Designing a minibinder against a fucolectin-5-like protein

A tryptophan in a loop near the N terminus was the most distinctive residue of this site on a fucolectin-5-like protein from Elasmobranchii, the sharks and rays. Nearby ran a strand whose backbone was available for hydrogen bonding. All structures here were modeled, so every effect on binding is a prediction rather than a measurement.

Target sequence: MNSHYMLVFACLWELAQSHPSTGNLAATIRATQSSIANYLGYAGNAIDGNNNTDYSMGSCSRTANEESPWWRVDMFYRYQVKRVRITTSSDGPGLTGAEIRIGENINNSPLCANIESLPAGQAAEFTCERGKVPGRYLTIIVPDYKTNLTLCEVEVFGFHDPLEAEDGHSSLISD

Starting binder: QDFQNIEMRFIREEPDPDGGPPIFYFQFSFNDSRGDSYILRVRVQASDRDEAEREAYRALERELERLRREQ

Modelled complex:
Amino acid sequence: MNSHYMLVFACLWELAQSHPSTGNLAATIRATQSSIANYLGYAGNAIDGNNNTDYSMGSCSRTANEESPWWRVDMFYRYQVKRVRITTSSDGPGLTGAEIRIGENINNSPLCANIESLPAGQAAEFTCERGKVPGRYLTIIVPDYKTNLTLCEVEVFGFHDPLEAEDGHSSLISD
Amino acid sequence: QDFQNIEMRFIREEPDPDGGPPIFYFQFSFNDSRGDSYILRVRVQASDRDEAEREAYRALERELERLRREQ
Repeated sequence: MNSHYMLVFACLWELAQSHPSTGNLAATIRATQSSIANYLGYAGNAIDGNNNTDYSMGSCSRTANEESPWWRVDMFYRYQVKRVRITTSSDGPGLTGAEIRIGENINNSPLCANIESLPAGQAAEFTCERGKVPGRYLTIIVPDYKTNLTLCEVEVFGFHDPLEAEDGHSSLISD
Repeated sequence: QDFQNIEMRFIREEPDPDGGPPIFYFQFSFNDSRGDSYILRVRVQASDRDEAEREAYRALERELERLRREQ
């Protein structure tokens, strides 16, 4: 099961490539979700670089069967997110009526994209409807619908642009 | 703010396009006391894998300390 290991932090790697003198880099992300189906369905399974669609292998996150389930990643830095790639589990459910939201805080996250339908065992890329959307938090939610939100991989593409930071400390990150 | 279940995985090595020492990629997975899942990815330029791995663990220590202060 040789998966693409580096896509989750593409934002950091892209910045490093545009700034060759940046040296060593480190990026931390934290995954949480509204609930957990069972011990196999940890939120972190969706960001560990293993896009195996077989839930039984412990490669996917899964919430309990609940209304308006959500899954969230805290990227700890403000990113300009361009697109998101999502992989669903082969045993289902897929995604219907889901939303990708990206924001500065959990309570106010603008819409990046709607996921009308993504069938089980599939992967698709979603581009934010208004171009790049800034934020520290990326949330996937299925509003007003009862389901087991199941995600085998969530890959976030974009840039951490120091010039976009409001507090003016952007150049400190290069080292 | 204890972190637990720390596991390291070597991802890959690639040549430096500018001709410097090789570039190594590592991933750490771990949990906090609430059970939240964390992934830390580290890019290290070093003369060999053993040196790169030592640098990756130093980066882990720095990141764990930063995360403790944030929470």

The 71-residue binder paired its third strand with target L25, A27, I29 and A31, while its second strand reached the tryptophan, target W13. A script chose substitutions and applied them to the template, the best design so far. Target residues are always labeled as such; all others belong to the binder.

1. G35E altered a loop glycine with no lasting target contact, and E63D shortened a helix side chain hydrogen-bonded to target T28. The mutant underperformed the template badly in silico. No reliable binding geometry emerged, so the added loop charge and the shorter acid both remained possible causes.

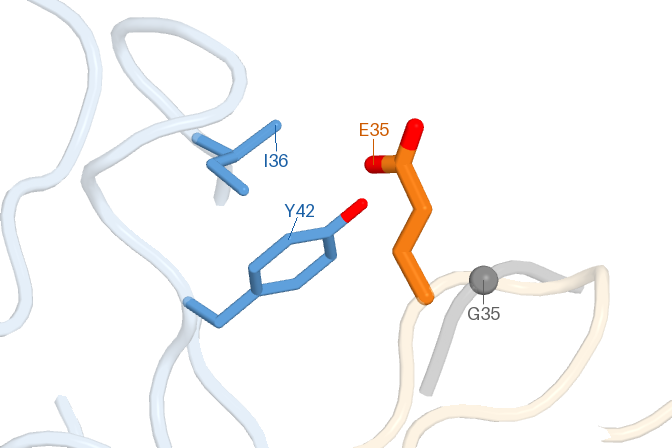
G35E near target I36 and Y42, with the old side chain gray, the new one orange and target residues blue. These views use one predicted model apiece and draw its polar contacts as dashes; the text follows the consensus of the predictions, so the two can differ.

2. L40Q and R43Y changed the third strand, and E70S an unengaged helix position. L40 had grazed target A26, A27 and T28; R43 had paired with and leaned on target L25 while hydrogen-bonding to the target G23 backbone. In silico, the combination greatly underperformed and could not be placed with confidence. Tyrosine may have been a poor replacement for arginine's long, flexible hydrogen-bond donor.

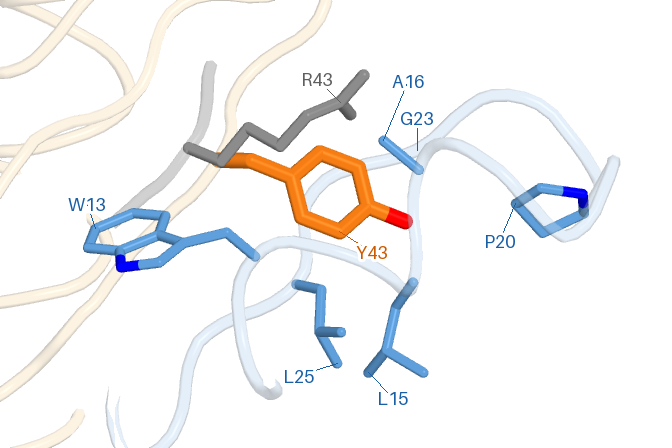
R43Y beside target W13, G23 and L25.

3. S29F enlarged a second-strand residue that had no regular partner, and Q45N shortened a third-strand residue whose backbone bonded to target N24. This mutant outperformed the template in silico and replaced it. The binder shifted, F29 lay against target D48, N45 kept the backbone bond, and R41 moved from target W13 to target I29. The ring's added surface plausibly helped, although neither substitution was tested alone.

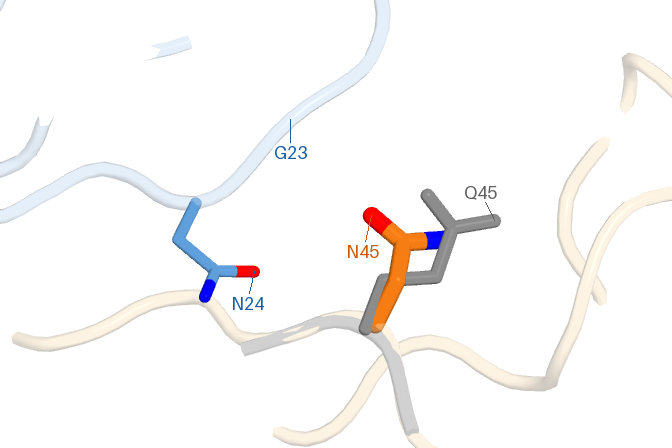
Q45N near target G23 and N24, with the old binder superposed on the new pose.

4. R9K, R34I and N45Y came together. First-strand R9 had brushed target D48, loop residue R34 had sat near the like charge of target R30, and N45 had bonded to target N24. The result outperformed the template in silico and was carried forward. In an adjusted pose, K9 was free, I34 grazed target I36, and Y45 covered target G23 while retaining the backbone bond. L40 also settled on target A26, and R41 bonded to the target F9 backbone. Relieved repulsion and new aromatic packing could each have contributed.

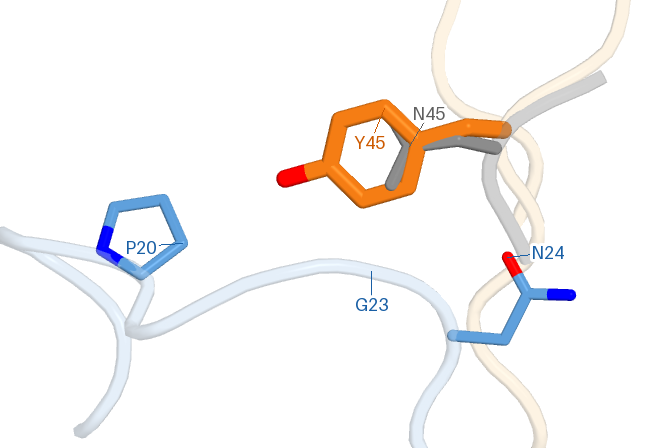
N45Y with target P20, G23 and N24.

5. Y25N, I39T and R43Y spanned the second and third strands. Y25 had rested on target W13 and E14, I39 had paired with target I29 and touched target I47, and R43 had engaged target W13, G23 and L25. The mutant underperformed by a wide margin in silico, yielding no dependable pose. Smaller polar groups at 25 and 39 may have sacrificed packing, compounding the loss of arginine.

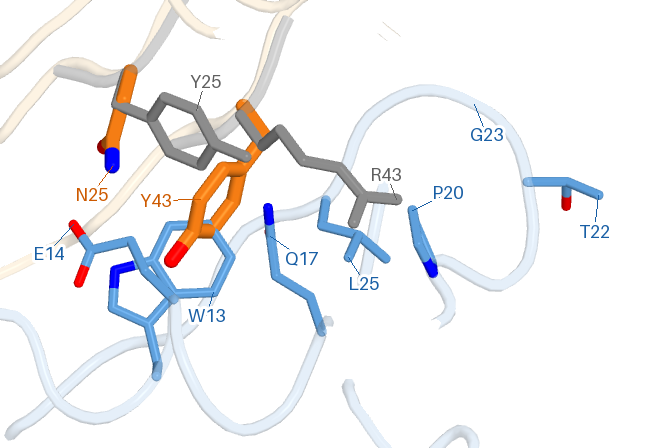
R43Y and Y25N, overlaid on the earlier pose, near target W13, E14, G23 and L25.

6. R41E reversed a third-strand charge, alongside V44L and E63Q. R41 had lain against target F9, W13 and I29 and bonded to the backbone of target F9 and A10; V44 had skimmed target N24, and E63 had bonded to target T28. Together they underperformed severely in silico. The binder moved, L44 met target N24, and Q63 kept its bond, but E41 lost the bonds to target F9 and A10. A carboxylate cannot donate to backbone carbonyls, and its charge may have been unwelcome among nonpolar neighbors.

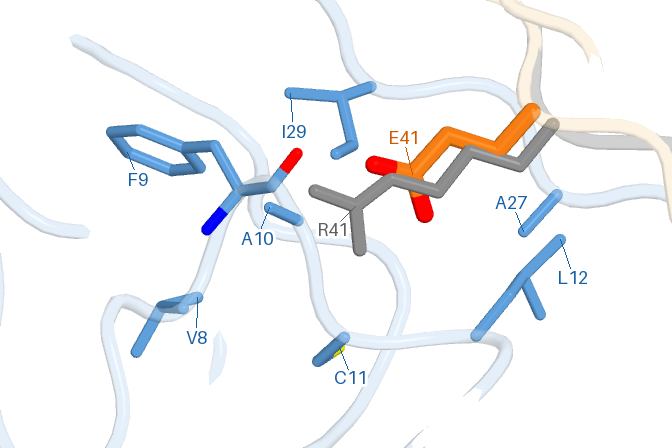
R41E among target F9, A10, L12 and I29.

7. R41E and R43S removed the arginines that flanked target W13 and reached the backbone of target F9, A10 and G23. This pair underperformed heavily in silico. Strand pairing survived a change of pose, but those contacts vanished, and S43 bonded to the target L25 backbone instead. Pairing alone was apparently insufficient.

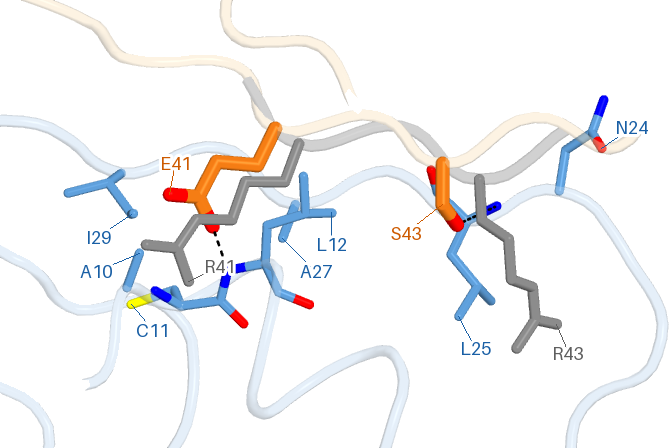
R41E and R43S with target L12, L25, A27 and I29.

8. K9R restored arginine at a position without steady contact, while R43Q replaced the side chain touching target W13, G23 and L25. In silico the mutant markedly underperformed. The pose shifted, R9 remained unengaged, and Q43 preserved the packing and pairing but lost the bond to target G23. With position 9 making no contact, the loss of arginine's reach or charge at 43 was the likelier cause.

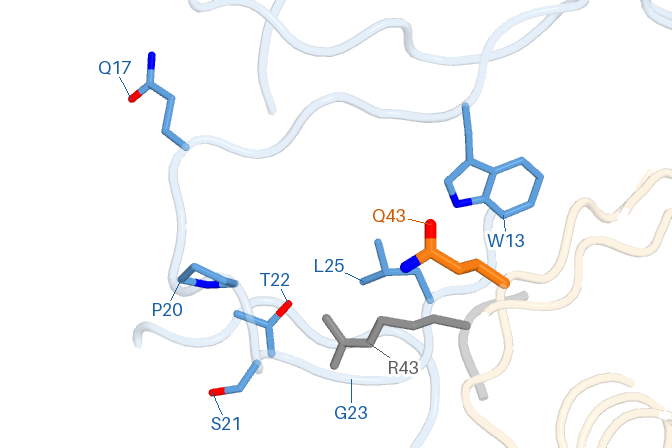
R43Q near target W13, G23 and L25.

9. Y25F removed a hydroxyl from the ring on target W13 and E14, N31I changed a second-strand neighbor of target Y42, and R43Q replaced the donor to target G23. The mutant substantially underperformed in silico. I31 still met target Y42, and the repositioned binder gained contacts with target D48 and G44. These seemingly could not compensate for F25 disengaging and Q43 missing target G23.

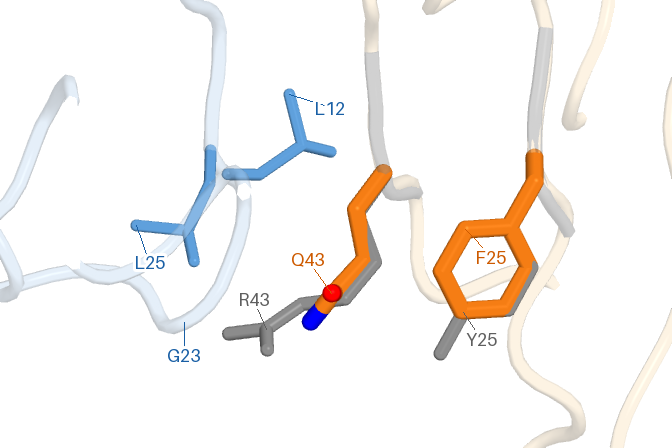
R43Q and Y25F near target L12, G23 and L25, with the old binder superposed on the new pose.

10. Y25E and Q27E put acids on the second strand, accompanied by R43K. Y25 and R43 had shared target W13, whereas Q27 had no stable partner. The design underperformed sharply in silico, and its placement was uncertain. Keeping a positive charge at 43 did not suffice here, though the acids could also have been responsible.

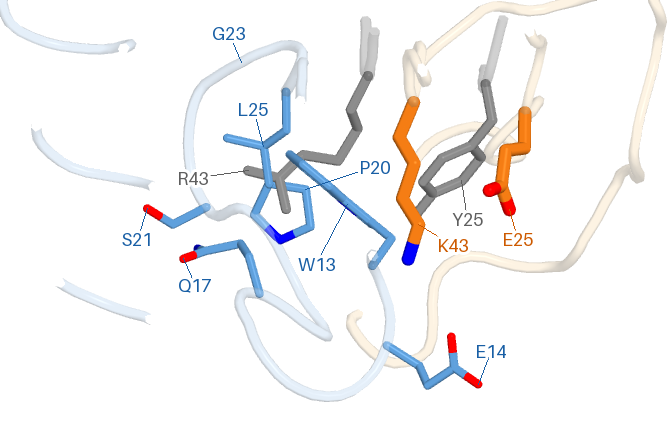
R43K and Y25E with target W13, E14, G23 and L25.

11. Y25Q and R43Q placed glutamine at those same positions against target W13. In silico, this mutant underperformed by a large margin. Q25 lost contact, Q43 lacked the bond to target G23, and the shifted binder gave up contacts at target Y42 and G44. The original side chains may have helped orient the whole sheet.

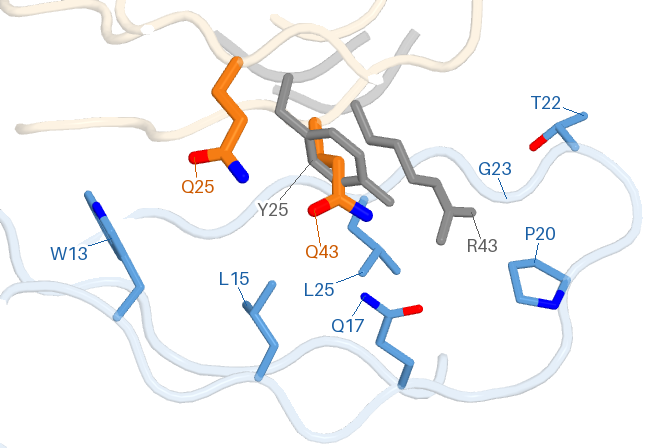
R43Q and Y25Q beside target W13, G23 and L25.

12. Q27R changed a free position, Y38W enlarged a third-strand ring lying on target T28 and R30, and E63M replaced the acid bonded to target T28. The trio greatly underperformed in silico. In a new pose, R27 formed a salt bridge with target D175, and R41 with target D161. W38 and M63 made packing contacts but lost their predecessors' hydrogen bonds to target R30 and T28, respectively, which perhaps mattered more than the new charge pairs.

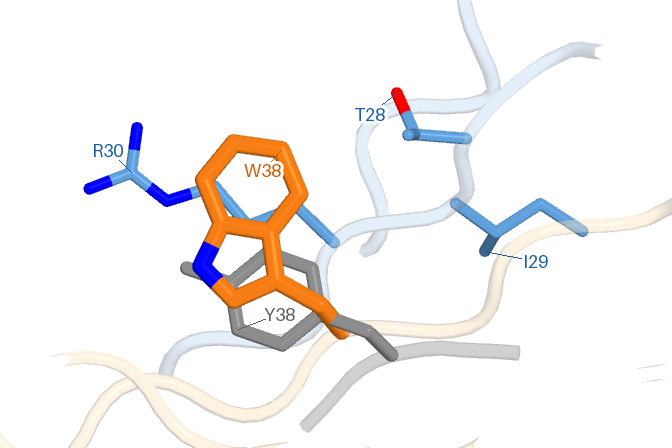
Y38W against target T28, I29 and R30.

13. R12N and E14L altered the first strand, where R12 had touched target E14 and the binder's own E14 was free. R41I replaced the arginine bonded to target F9 and A10. The mutant roughly matched the template in silico and was not adopted. Neither N12 nor L14 engaged the target, while I41 nestled against target F9 and L12 and stayed paired with target A27. Nonpolar packing could apparently stand in for arginine's hydrogen bonds here.

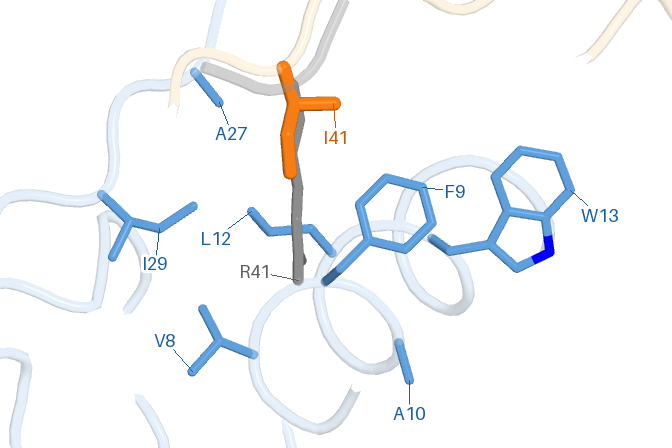
R41I among target F9, A10, L12 and W13.

14. R12K, E63D and E70R changed residues that had, respectively, rested on target E14, bonded to target T28 and brushed target R30. The mutant underperformed drastically in silico, without a trustworthy pose. Repulsion between R70 and target R30 was conceivable, as was a poorer fit at 63, but no contacts were available to decide.

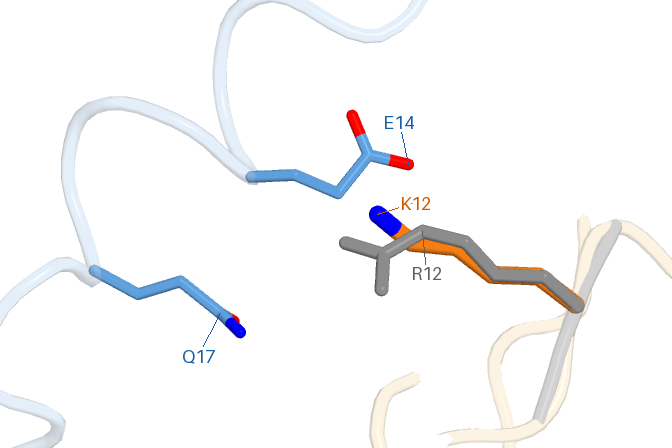
R12K, overlaid on the earlier pose, near target E14 and Q17.

15. N31L, S37Y and R43L made three polar positions more hydrophobic. N31 had touched target Y42, S37 had paired with target A31 and bonded to the target G44 backbone, and R43 had reached target G23. In silico these substitutions underperformed badly, and no convincing complex formed. Leucine's side chain cannot donate a hydrogen bond, and tyrosine may have crowded the serine's space.

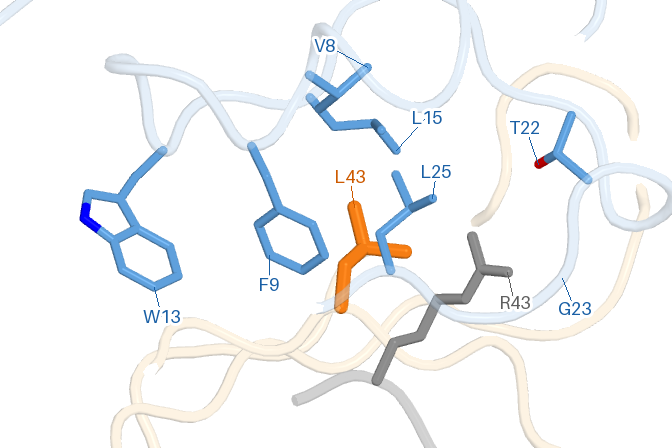
R43L with target W13, G23 and L25.

16. Y25L replaced the ring on target W13 and E14, Y45W enlarged the ring over target G23, and E55Q neutralized an unengaged helix residue. The mutant strongly underperformed in silico. L25 of the binder lost contact, Q55 grazed target N24, and W45 lay against target L15, N24 and L25. As the pose shifted, the unchanged R43 lost its bond to target G23, again suggesting that this bond mattered.

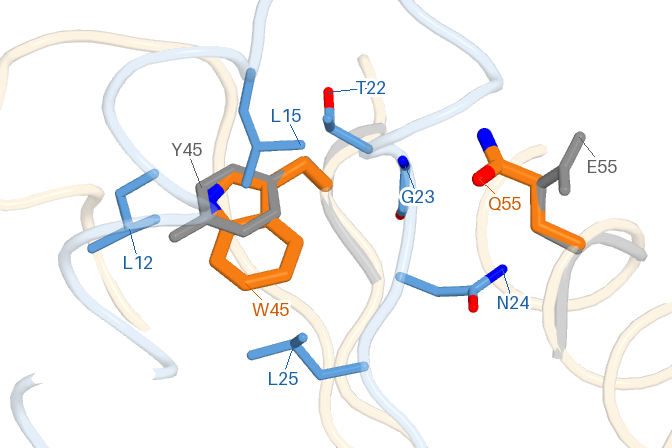
Y45W and E55Q near target L15, G23, N24 and L25, with the old binder superposed on the new pose.

17. I34F and G35I added bulk to the loop, and R69L changed a helix residue with no steady partner. I34 had skimmed target I36, and G35 had made a backbone bond with target A43. Outperforming the template in silico, this mutant took its place. I35 traded that bond for packing against target I36, F34 lightly touched target Y42, and D36 gained a hydrogen bond to target T32. Contact between the isoleucines was a plausible benefit, though no substitution was isolated.

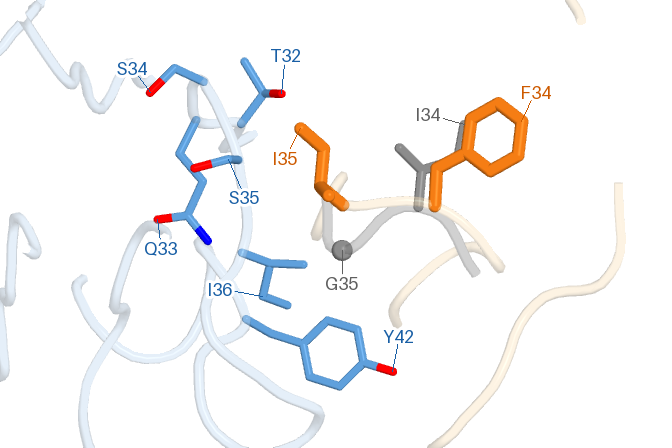
G35I and I34F near target T32, I36 and Y42.

18. R43Q and E63D shortened the partners of target G23 and T28, and E70M changed a helix residue now out of contact. The mutant underperformed the new template severely in silico. D63 retained its bond and M70 grazed target F76, but Q43 missed target G23, F29 left target D48, and D36 lost its bond to target T32. Removal of the arginine was again a likely contributor.

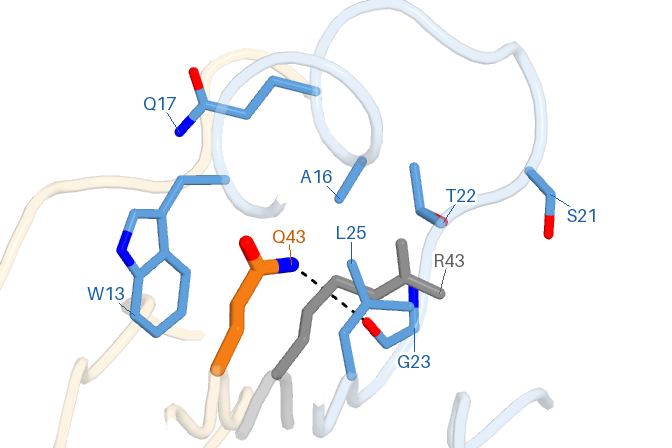
R43Q alongside target W13, G23 and L25.

The best design was mutant 17, which carried R9K, S29F, R34F, G35I, Q45Y and R69L relative to the start. It far outperformed the starting binder in silico, and its interface was predicted with confidence.

Final binder: QDFQNIEMKFIREEPDPDGGPPIFYFQFFFNDSFIDSYILRVRVYASDRDEAEREAYRALERELERLRLEQ

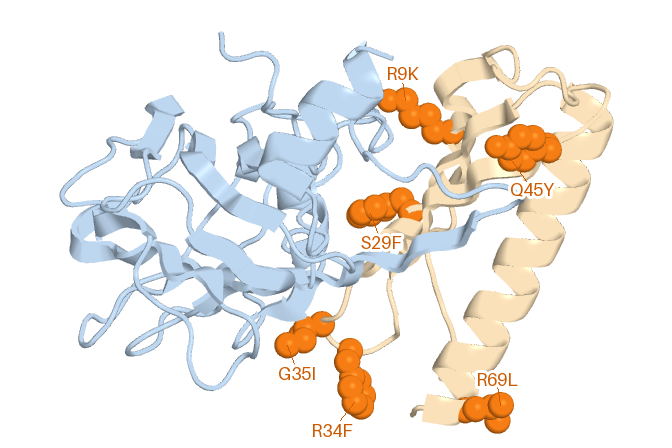
The final complex, with the target pale blue, the binder pale orange and side chains that differ from the start as orange spheres.

The predictions favored a strand paired with the target backbone through binder positions 37, 39, 41 and 43. Arginine at 43, reaching target G23, was the best-supported side-chain preference: every mutant lacking it greatly underperformed, although each carried other substitutions. With the same caveat, the models favored tyrosine at 25 against target W13, tyrosine at 38 over target T28 and R30, and glutamate at 63 beside target T28. Position 41 accepted arginine or isoleucine.

Predicted gains accompanied phenylalanine at 29, tyrosine at 45, and nonpolar residues at 34 and 35 near target Y42 and I36. The predictions argued against an acid at 41 and, more tentatively, against positive charge near target R30, tryptophan at 38 or 45, and exchanging established hydrogen bonds for peripheral contacts.